The target is 4-hydroxybenzoyl-CoA thioesterase from Pseudomonadota, an enzyme that hydrolyzes a coenzyme A thioester. The site of interest spans helices, loops and a strand, and it mixes aromatic side chains with charged ones and accessible backbone.

Target sequence: MSTHKEIVYTARVEFGDCDPAGIVWFPNFFRWIDAASRHFFAGCGVPRWEETTQTIGVIGTPLVDTHTRFVKVASYGDTLEIAVRITEWRDKSFVQTYRVTRGEDLILECEEVRIFAAKREGGGIRAVPIPPSIRALCE

The starting design, a 74-residue minibinder: SKPEEYALHMFRNLIPFGKFLKESYSFGGLKGLYKYAKDEFESLKKYIKEHGINVEEYIKEVEELVKFLDKFYN

Structure prediction before any mutation:
């Protein structure tokens, strides 16, 4: 099946998200995108990472690489919809994509490579094979 | 005052972003954004000093985040 599950996260641009001119301070998009990534997994029925840490040792999905194409600015008072998909599944990593809109206006598109991670014995984190149960929920 | 309001506004961006970086478990995917935000913070500290703004608690909070993040990204 080539159809990808899509889940939408909604963010309202608040005054504190902006520079003094009322334009979103661009790094804040990535806070919203990270929240949208978590929202996608929750919407698929994946337990919170605190729970998966205890049950299967998966602590989360750290970001390895990101590419973003900025199209338009976003401003104080805008409501943004972030459409999230996973478009590619690999052994330990996946590609998660984001399309950010304000109404019909495209604001930006982002593609992230993320991994599933576990704590490493002796400290740090390591990539682990994608849990089949999680993949089955998110396909 | 306008300088004080500007400084407080900037901390409303920097603190949540720094906390986000700390919690994201990034393998370097956000290194460029960290550098950008850190440079903004250094500029803000210069501005604070030049205008005699008393926001030491916010500076300390961001410095704690930078201390952690430098070890992670450097």
């Amino acid at each position: 099946m080539s159809t990808h599950k899509e889940i939408v996260y909604t963010a309202r641009v608040e005054f504190g998200d902006c520079d003094p001119a009322g334009i979103v301070w661009f790094p804040n998009f990535f806070r919203w995108i990270d929240a949208a990534s978590r929202h996608f997994f929750a919407g698929c029925g994946v337990p919170r990472w605190e729970e998966t840490t205890q049950t299967i040792g998966v602590i989360g999905t750290p970001l390895v690489d990101t590419h973003t194409r900025f199209v338009k600015v976003a401003s104080y008072g805008d409501t943004l919809e972030i459409a999230v998909r996973i478009t590619e599944w690999r052994d330990k990593s996946f590609v998660q994509t984001y399309r950010v809109t304000r109404g019909e206006d495209l604001i930006l598109e982002c593609e992230e490579v993320r991994i599933f991670a576990a704590k490493r014995e002796g400290g740090g984190i390591r990539a682990v094979p994608i849990p089949p149960s999680i993949r089955a929920l998110c396909e | 005052s306008k300088p004080e309001e500007y400084a407080l506004h900037m901390f409303r961006n920097l603190i949540p972003f720094g906390k986000f970086l700390k919690e994201s478990y990034s393998f370097g995917g956000l290194k460029g954004l960290y550098k950008y935000a850190k440079d903004e913070f250094e500029s803000l500290k210069k501005y604070i000093k030049e205008h005699g703004i008393n926001v030491e608690e916010y500076i300390k909070e961001v410095e704690e985040l930078v201390k952690f993040l430098d070890k992670f990204y450097n």

The binder's first helix lies along target Cys18, Pro20, Trp25 and Arg31. A loop passes target Pro62 and Leu63, and the second helix returns across target Phe30, Phe26 and Trp25. All structures here are computed rather than measured, so read every binding outcome as a prediction.

Replacing binder Phe20 with Lys and Glu40 with Phe is worth a look, because it impairs predicted binding. Phe20 rests against target Phe30, Arg31 and Asp34, while Glu40 lies against target Trp25. This design cannot be placed reliably on the target, so its contacts are unknown, and neither replacement can be singled out.

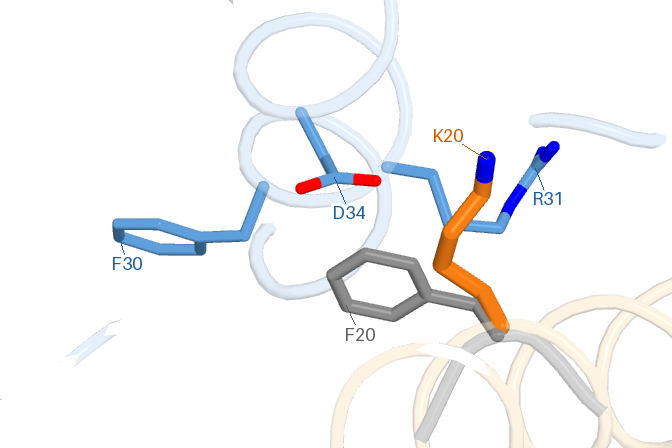
Phe20 to Lys, overlaid on the earlier pose, with the old side chain gray, the new one orange, and target Phe30, Arg31 and Asp34 blue. Each close-up shows one of several predicted models, with close polar atoms joined by dashes; a bond that most other predictions lack is treated as absent in the text.

Given Phe17 to Trp and Phe20 to Asp in the binder's first helix, the model would expect diminished binding. Phe17 fits against target Trp25, Pro27 and Arg31. No dependable pose emerges, but a larger ring could crowd that space, and Asp20 would bring a negative charge toward target Asp34.

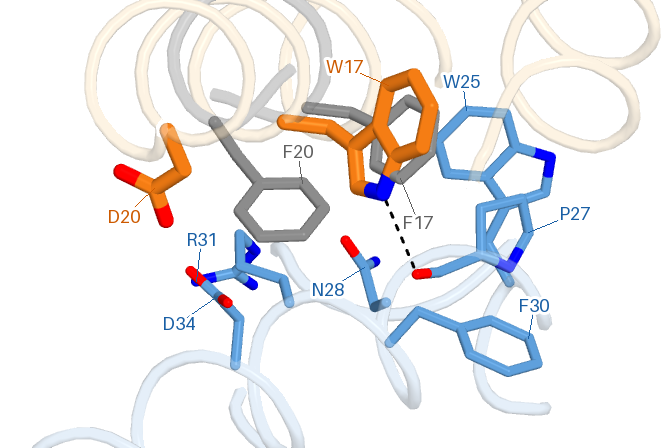
Phe17 to Trp and Phe20 to Asp, with target Trp25, Pro27, Phe30, Arg31 and Asp34.

With Tyr36 to Phe and Ala37 to Tyr in the second helix, the binder's modeled grip neither tightens nor loosens appreciably. Phe36 keeps the contacts with target Trp25, Phe26 and Pro27, whereas Tyr37 only grazes the Trp25 ring that alanine sits against. The starting sequence remains the working design, on which further replacements are made.

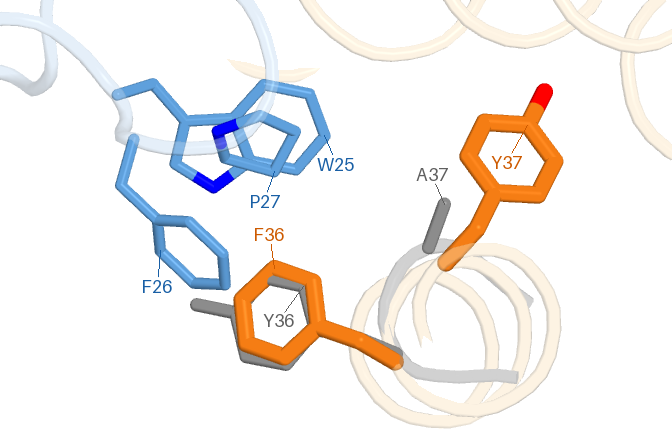
Tyr36 to Phe and Ala37 to Tyr beside target Trp25, Phe26 and Pro27.

Introduced into the working design, Leu14 to His and Ala37 to Leu produce a large loss in predicted binding. The original residues, one from each helix, both touch target Trp25. The new arrangement is uncertain, though added polarity at 14 or added bulk at 37 could disturb the fit around that ring.

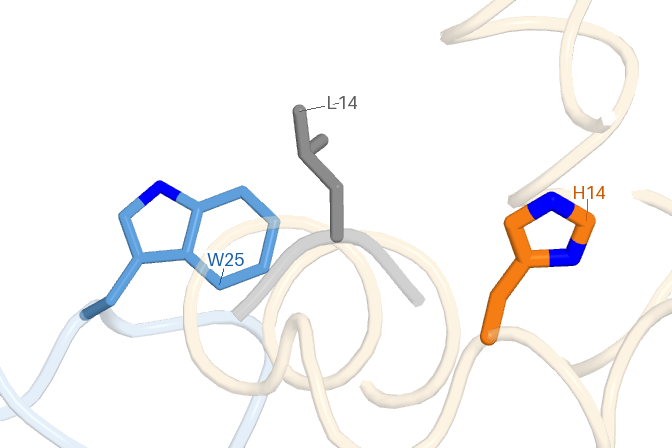
Leu14 to His, overlaid on the earlier pose, beside target Trp25.

Phe20 to Asp alone deserves attention, because it impairs computed binding. With no trustworthy pose, we can only infer the cause: a short carboxylate cannot cover target Phe30 and Arg31 as a phenyl ring does, and it may repel target Asp34.

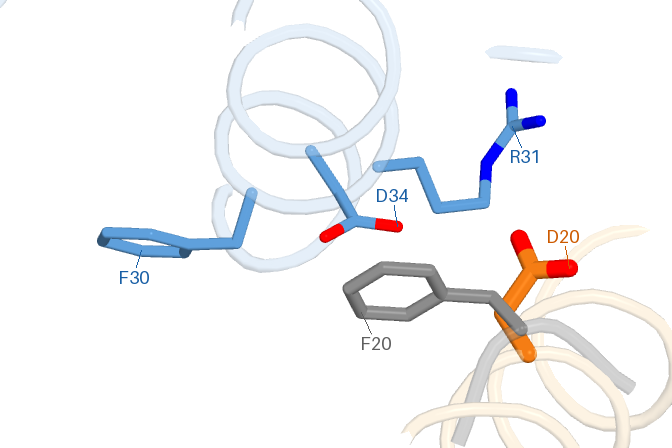
Phe20 to Asp with target Phe30, Arg31 and Asp34.

Given Tyr36 to Phe alone, the model would expect greatly improved binding, and this becomes the working design. The ring loses its hydroxyl but still meets target Trp25, Phe26 and Pro27. Elsewhere, binder His9 gains packing against target Cys18, and binder Tyr25 against target Ile59. These modest shifts do not fully explain so large a gain. Comparison with the earlier pair suggests that Tyr37 cancels the benefit.

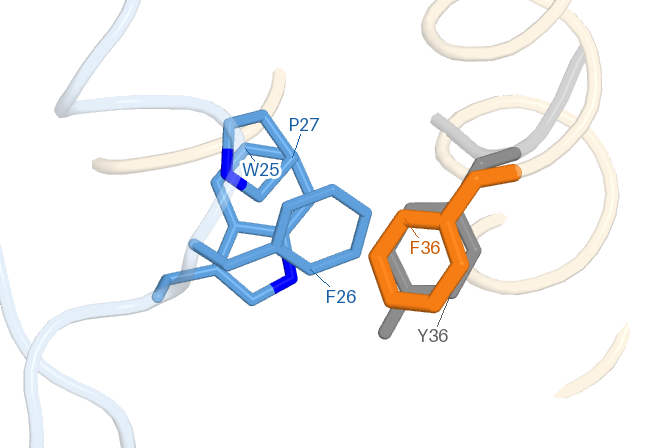
Tyr36 to Phe with target Trp25, Phe26 and Pro27.

The predicted grip of the Tyr6 to His design loosens sharply. Either residue, early in the first helix, lies against target Pro20, so the contacts leave the loss unexplained. The larger tyrosine ring may simply stack better on proline.

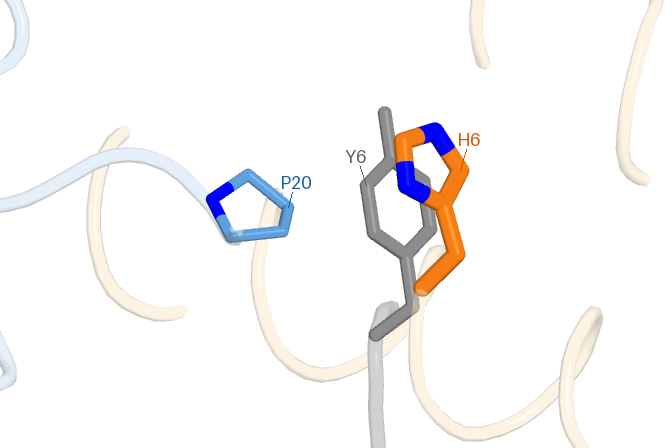
Tyr6 to His beside target Pro20.

Placed in the working design, Ala37 to Trp produces a loss in modeled binding. The large indole only brushes target Trp25, where alanine's methyl group packs, although binder Glu40 picks up contact with that ring. As with tyrosine here, the side chain seems too big to use the space.

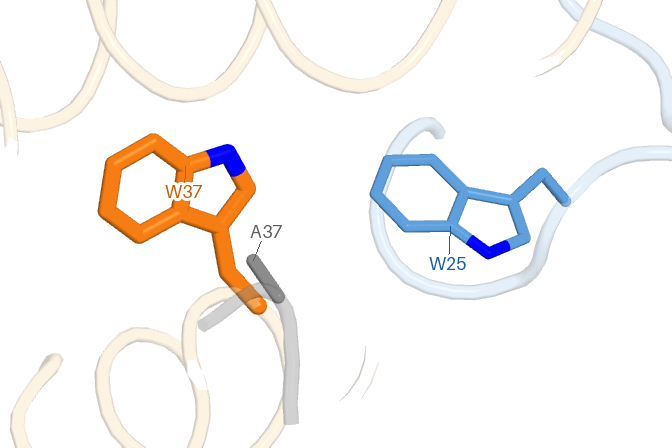
Ala37 to Trp beside target Trp25.

The combination of Pro16 to Ser, Phe20 to Ile and Phe27 to Tyr is worth examining, because it severely impairs predicted binding. In the working design, Pro16 just reaches target Arg31 and Phe27 has no lasting contact, while Phe20 covers target Phe30, Arg31 and Asp34. Losing that ring is one possible cause, but the pose is unresolved and the replacements cannot be separated.

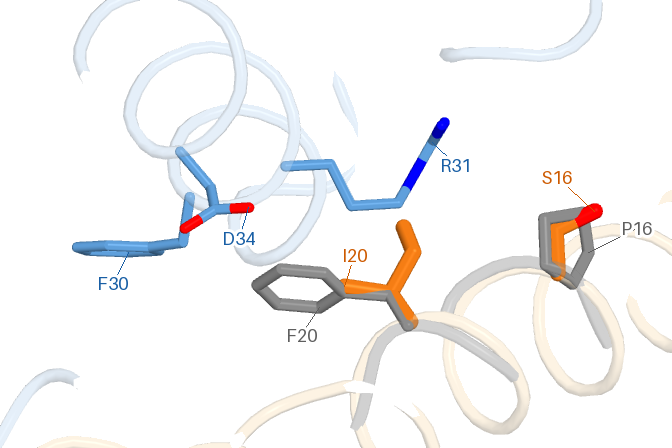
Phe20 to Ile and Pro16 to Ser, overlaid on the earlier pose, with target Phe30, Arg31 and Asp34.

Given Asn13 to Trp in the first helix and Ser26 to Arg in the loop, the model would expect much weaker binding. Asn13 hydrogen-bonds to target Asn28 and the Cys18 backbone while touching Trp25, and Ser26 skims target Pro62 and Leu63. Tryptophan is unlikely to reproduce the amide's bonds, though there is no reliable structure to check and Arg26 may contribute.

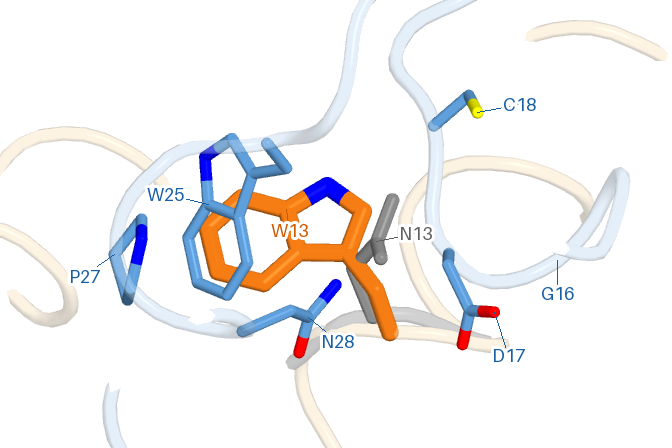
Asn13 to Trp, overlaid on the earlier pose, near target Cys18, Trp25 and Asn28.

With Phe27 to Trp and Phe36 to Leu, the computed grip loosens greatly, and the binder has no settled placement. Leucine removes the flat ring lying on target Trp25, Phe26 and Pro27. Tryptophan enlarges a residue at the start of the second helix that lacks a steady target partner. Either could be responsible.

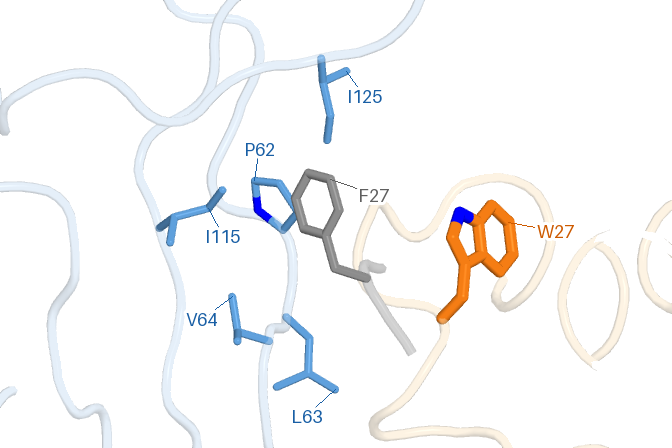
Phe27 to Trp with target Pro62, Leu63, Val64, Ile115 and Ile125.

Introduced alone, Asn13 to Thr produces a large loss in predicted binding and leaves the pose in doubt. Threonine is polar too, but it is shorter and branched, and probably cannot bridge the target's Cys18 backbone and Asn28. Hydrogen bonds depend on reach and geometry as well as polarity.

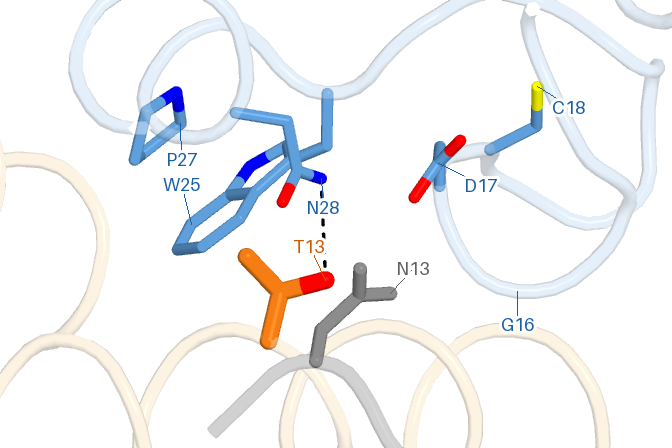
Asn13 to Thr near target Cys18, Trp25 and Asn28.

Phe17 to Met merits a look, because it impairs modeled binding. Methionine reaches the same target residues, Trp25, Pro27 and Arg31. However, binder Leu33 trades target Phe26 for Pro27, and binder Ala37 loses target Trp25. The rigid phenyl ring may therefore help to seat the second helix.

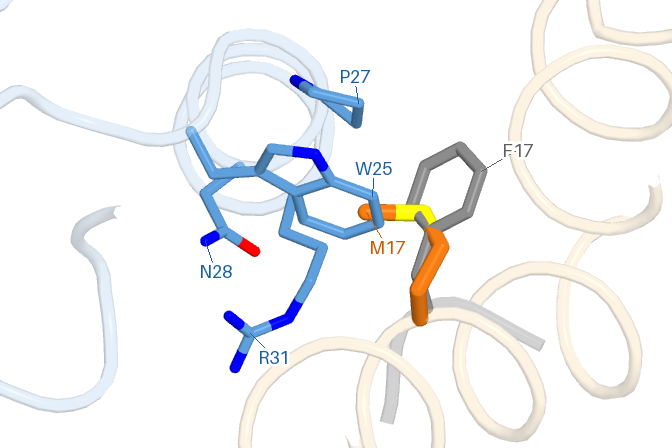
Phe17 to Met with target Trp25, Pro27, Asn28 and Arg31.

Given Phe27 to Asp, the model would expect greatly diminished binding. Phe27 has no persistent target contact in the working design, and Asp27 merely grazes target Val64, yet the first helix rearranges its contacts. Binder Tyr6 leaves target Pro20, and His9 trades packing on target Phe15 and Cys18 for Gly16. Binder Asn13 gains a bond to the target's Gly16 backbone, and Phe20 reaches target Leu63. Phe27 may thus help maintain the binder's shape or orientation.

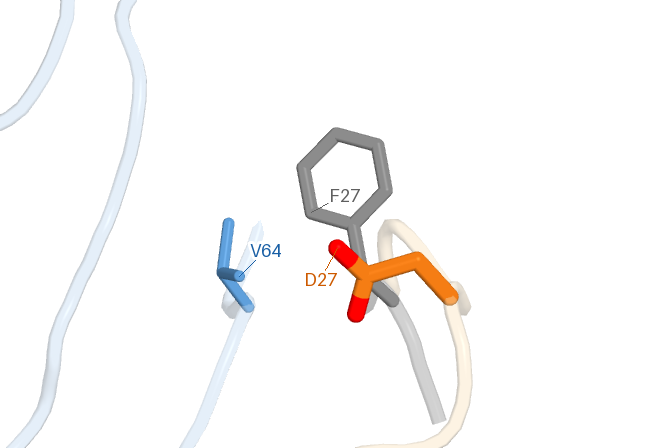
Phe27 to Asp near target Val64, with the earlier binder overlaid on the new pose.

The predicted grip of the Ala37 to Asn design loosens drastically. No credible pose is available, but a polar amide seems a poor substitute for a methyl group against target Trp25. Like the aromatic replacements here, it may also need more room than there is.

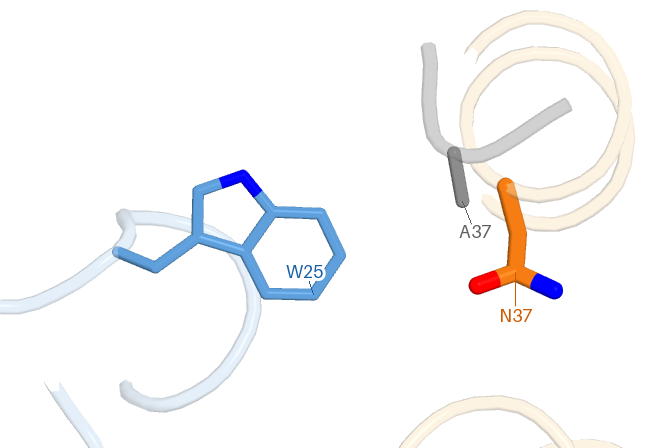
Ala37 to Asn beside target Trp25.

Brought into the second helix, Leu33 to Tyr produces a large loss in computed binding. Leucine nestles against target Phe26 and Phe30. A long, rigid phenol may not fit there, although its contacts cannot be established.

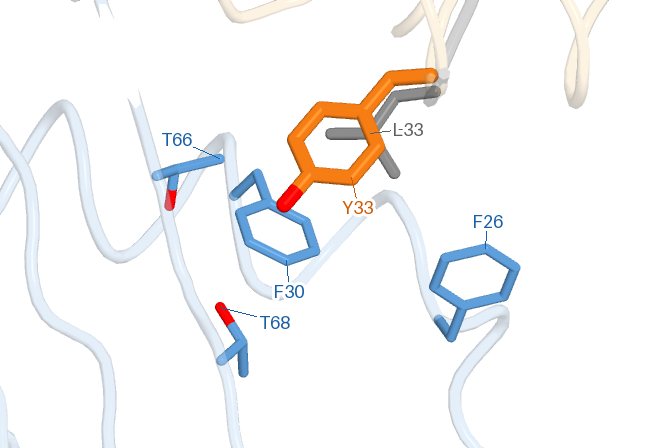
Leu33 to Tyr, overlaid on the earlier pose, with target Phe26, Phe30, Thr66 and Thr68.

The combination of His9 to Gln, Leu33 to Ile and Phe36 back to Tyr is worth a look, because it greatly improves predicted binding. All three enter the working design. His9 hydrogen-bonds to the backbone of target Cys18, whereas Gln9 bonds to that of both Phe15 and Cys18 and still lies against Phe15 and Pro20. Ile33 adds target Pro27 to Phe26 and Phe30, while Tyr36 keeps target Phe26 and Pro27 but loses Trp25. The added bond and aliphatic packing are plausible causes, since tyrosine at 36 trails phenylalanine in the earlier comparison, but no replacement is isolated in this setting.

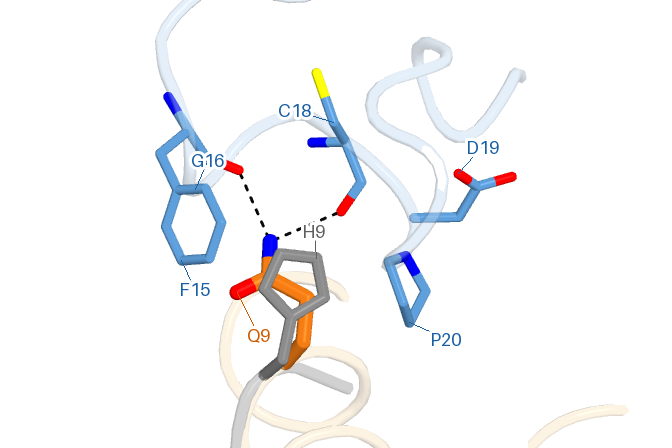
His9 to Gln with target Phe15, Gly16, Cys18, Asp19 and Pro20.

Given Arg12 to Asn and Pro16 to Arg, the model would expect improved binding, and both are kept. Arg12 only brushes target Phe15 and Gly16, and Asn12 has no regular partner. Where Pro16 scarcely meets target Arg31, Arg16 lies along it, forms a salt bridge with target Asp17 and hydrogen-bonds to the target's Gly16 backbone. These bonds may outweigh repulsion between the arginines, and removing proline may steady the helix, though Asn12 could share the credit. Binder Gln9 also gains a bond to the backbone of target Asp19, Met10 touches that same residue, and Glu40 meets target Trp25.

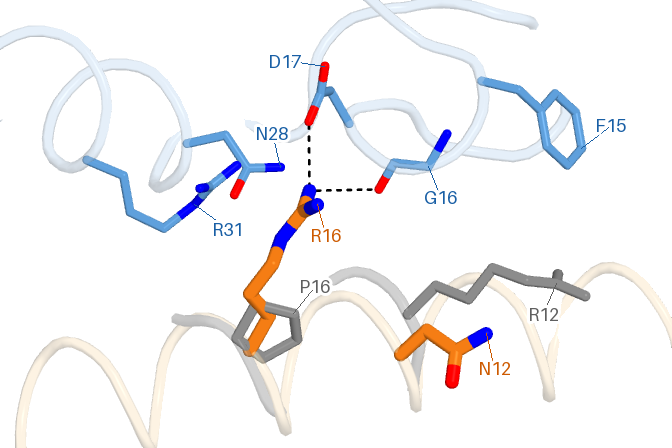
Pro16 to Arg and Arg12 to Asn with target Phe15, Gly16, Asp17, Asn28 and Arg31.

This last design is the best overall, with predicted binding far better than that of the start. It carries His9 to Gln, Arg12 to Asn, Pro16 to Arg and Leu33 to Ile.

Final sequence: SKPEEYALQMFNNLIRFGKFLKESYSFGGLKGIYKYAKDEFESLKKYIKEHGINVEEYIKEVEELVKFLDKFYN

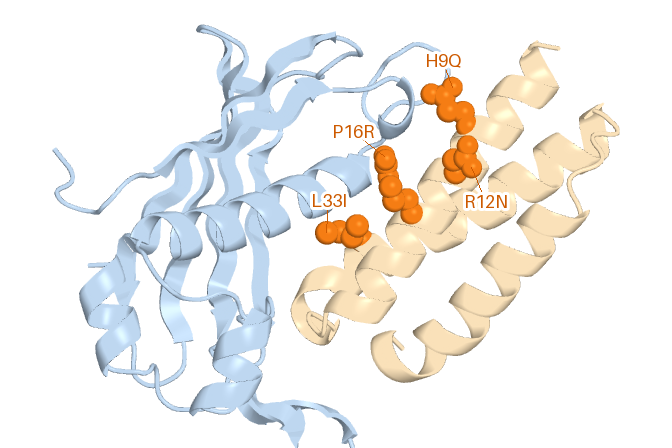
The final complex, with the target pale blue, the binder pale orange, and side chains that differ from the start as orange spheres.

For this target, the predictions favor a closely fitted, largely nonpolar surface around its Trp25, Phe26, Pro27 and Phe30. The binder supplies this through Leu14, Phe17, an aliphatic residue at 33, an aromatic ring at 36 and a small Ala37. On the flanks, they favor binder Tyr6 against target Pro20 and binder Phe20 against target Arg31 and Asp34.

They also favor polar groups that reach the target's backbone between Phe15 and Asp19. Binder Asn13 has the clearest support, while Gln9 and Arg16, which also pairs with target Asp17, are supported as parts of combinations. They disfavor bulk or polarity at binder position 37, tyrosine at 33, a charge at 20 and loss of the amide at 13. Binder Phe27 is also best retained, even though it has no steady contact in the final complex.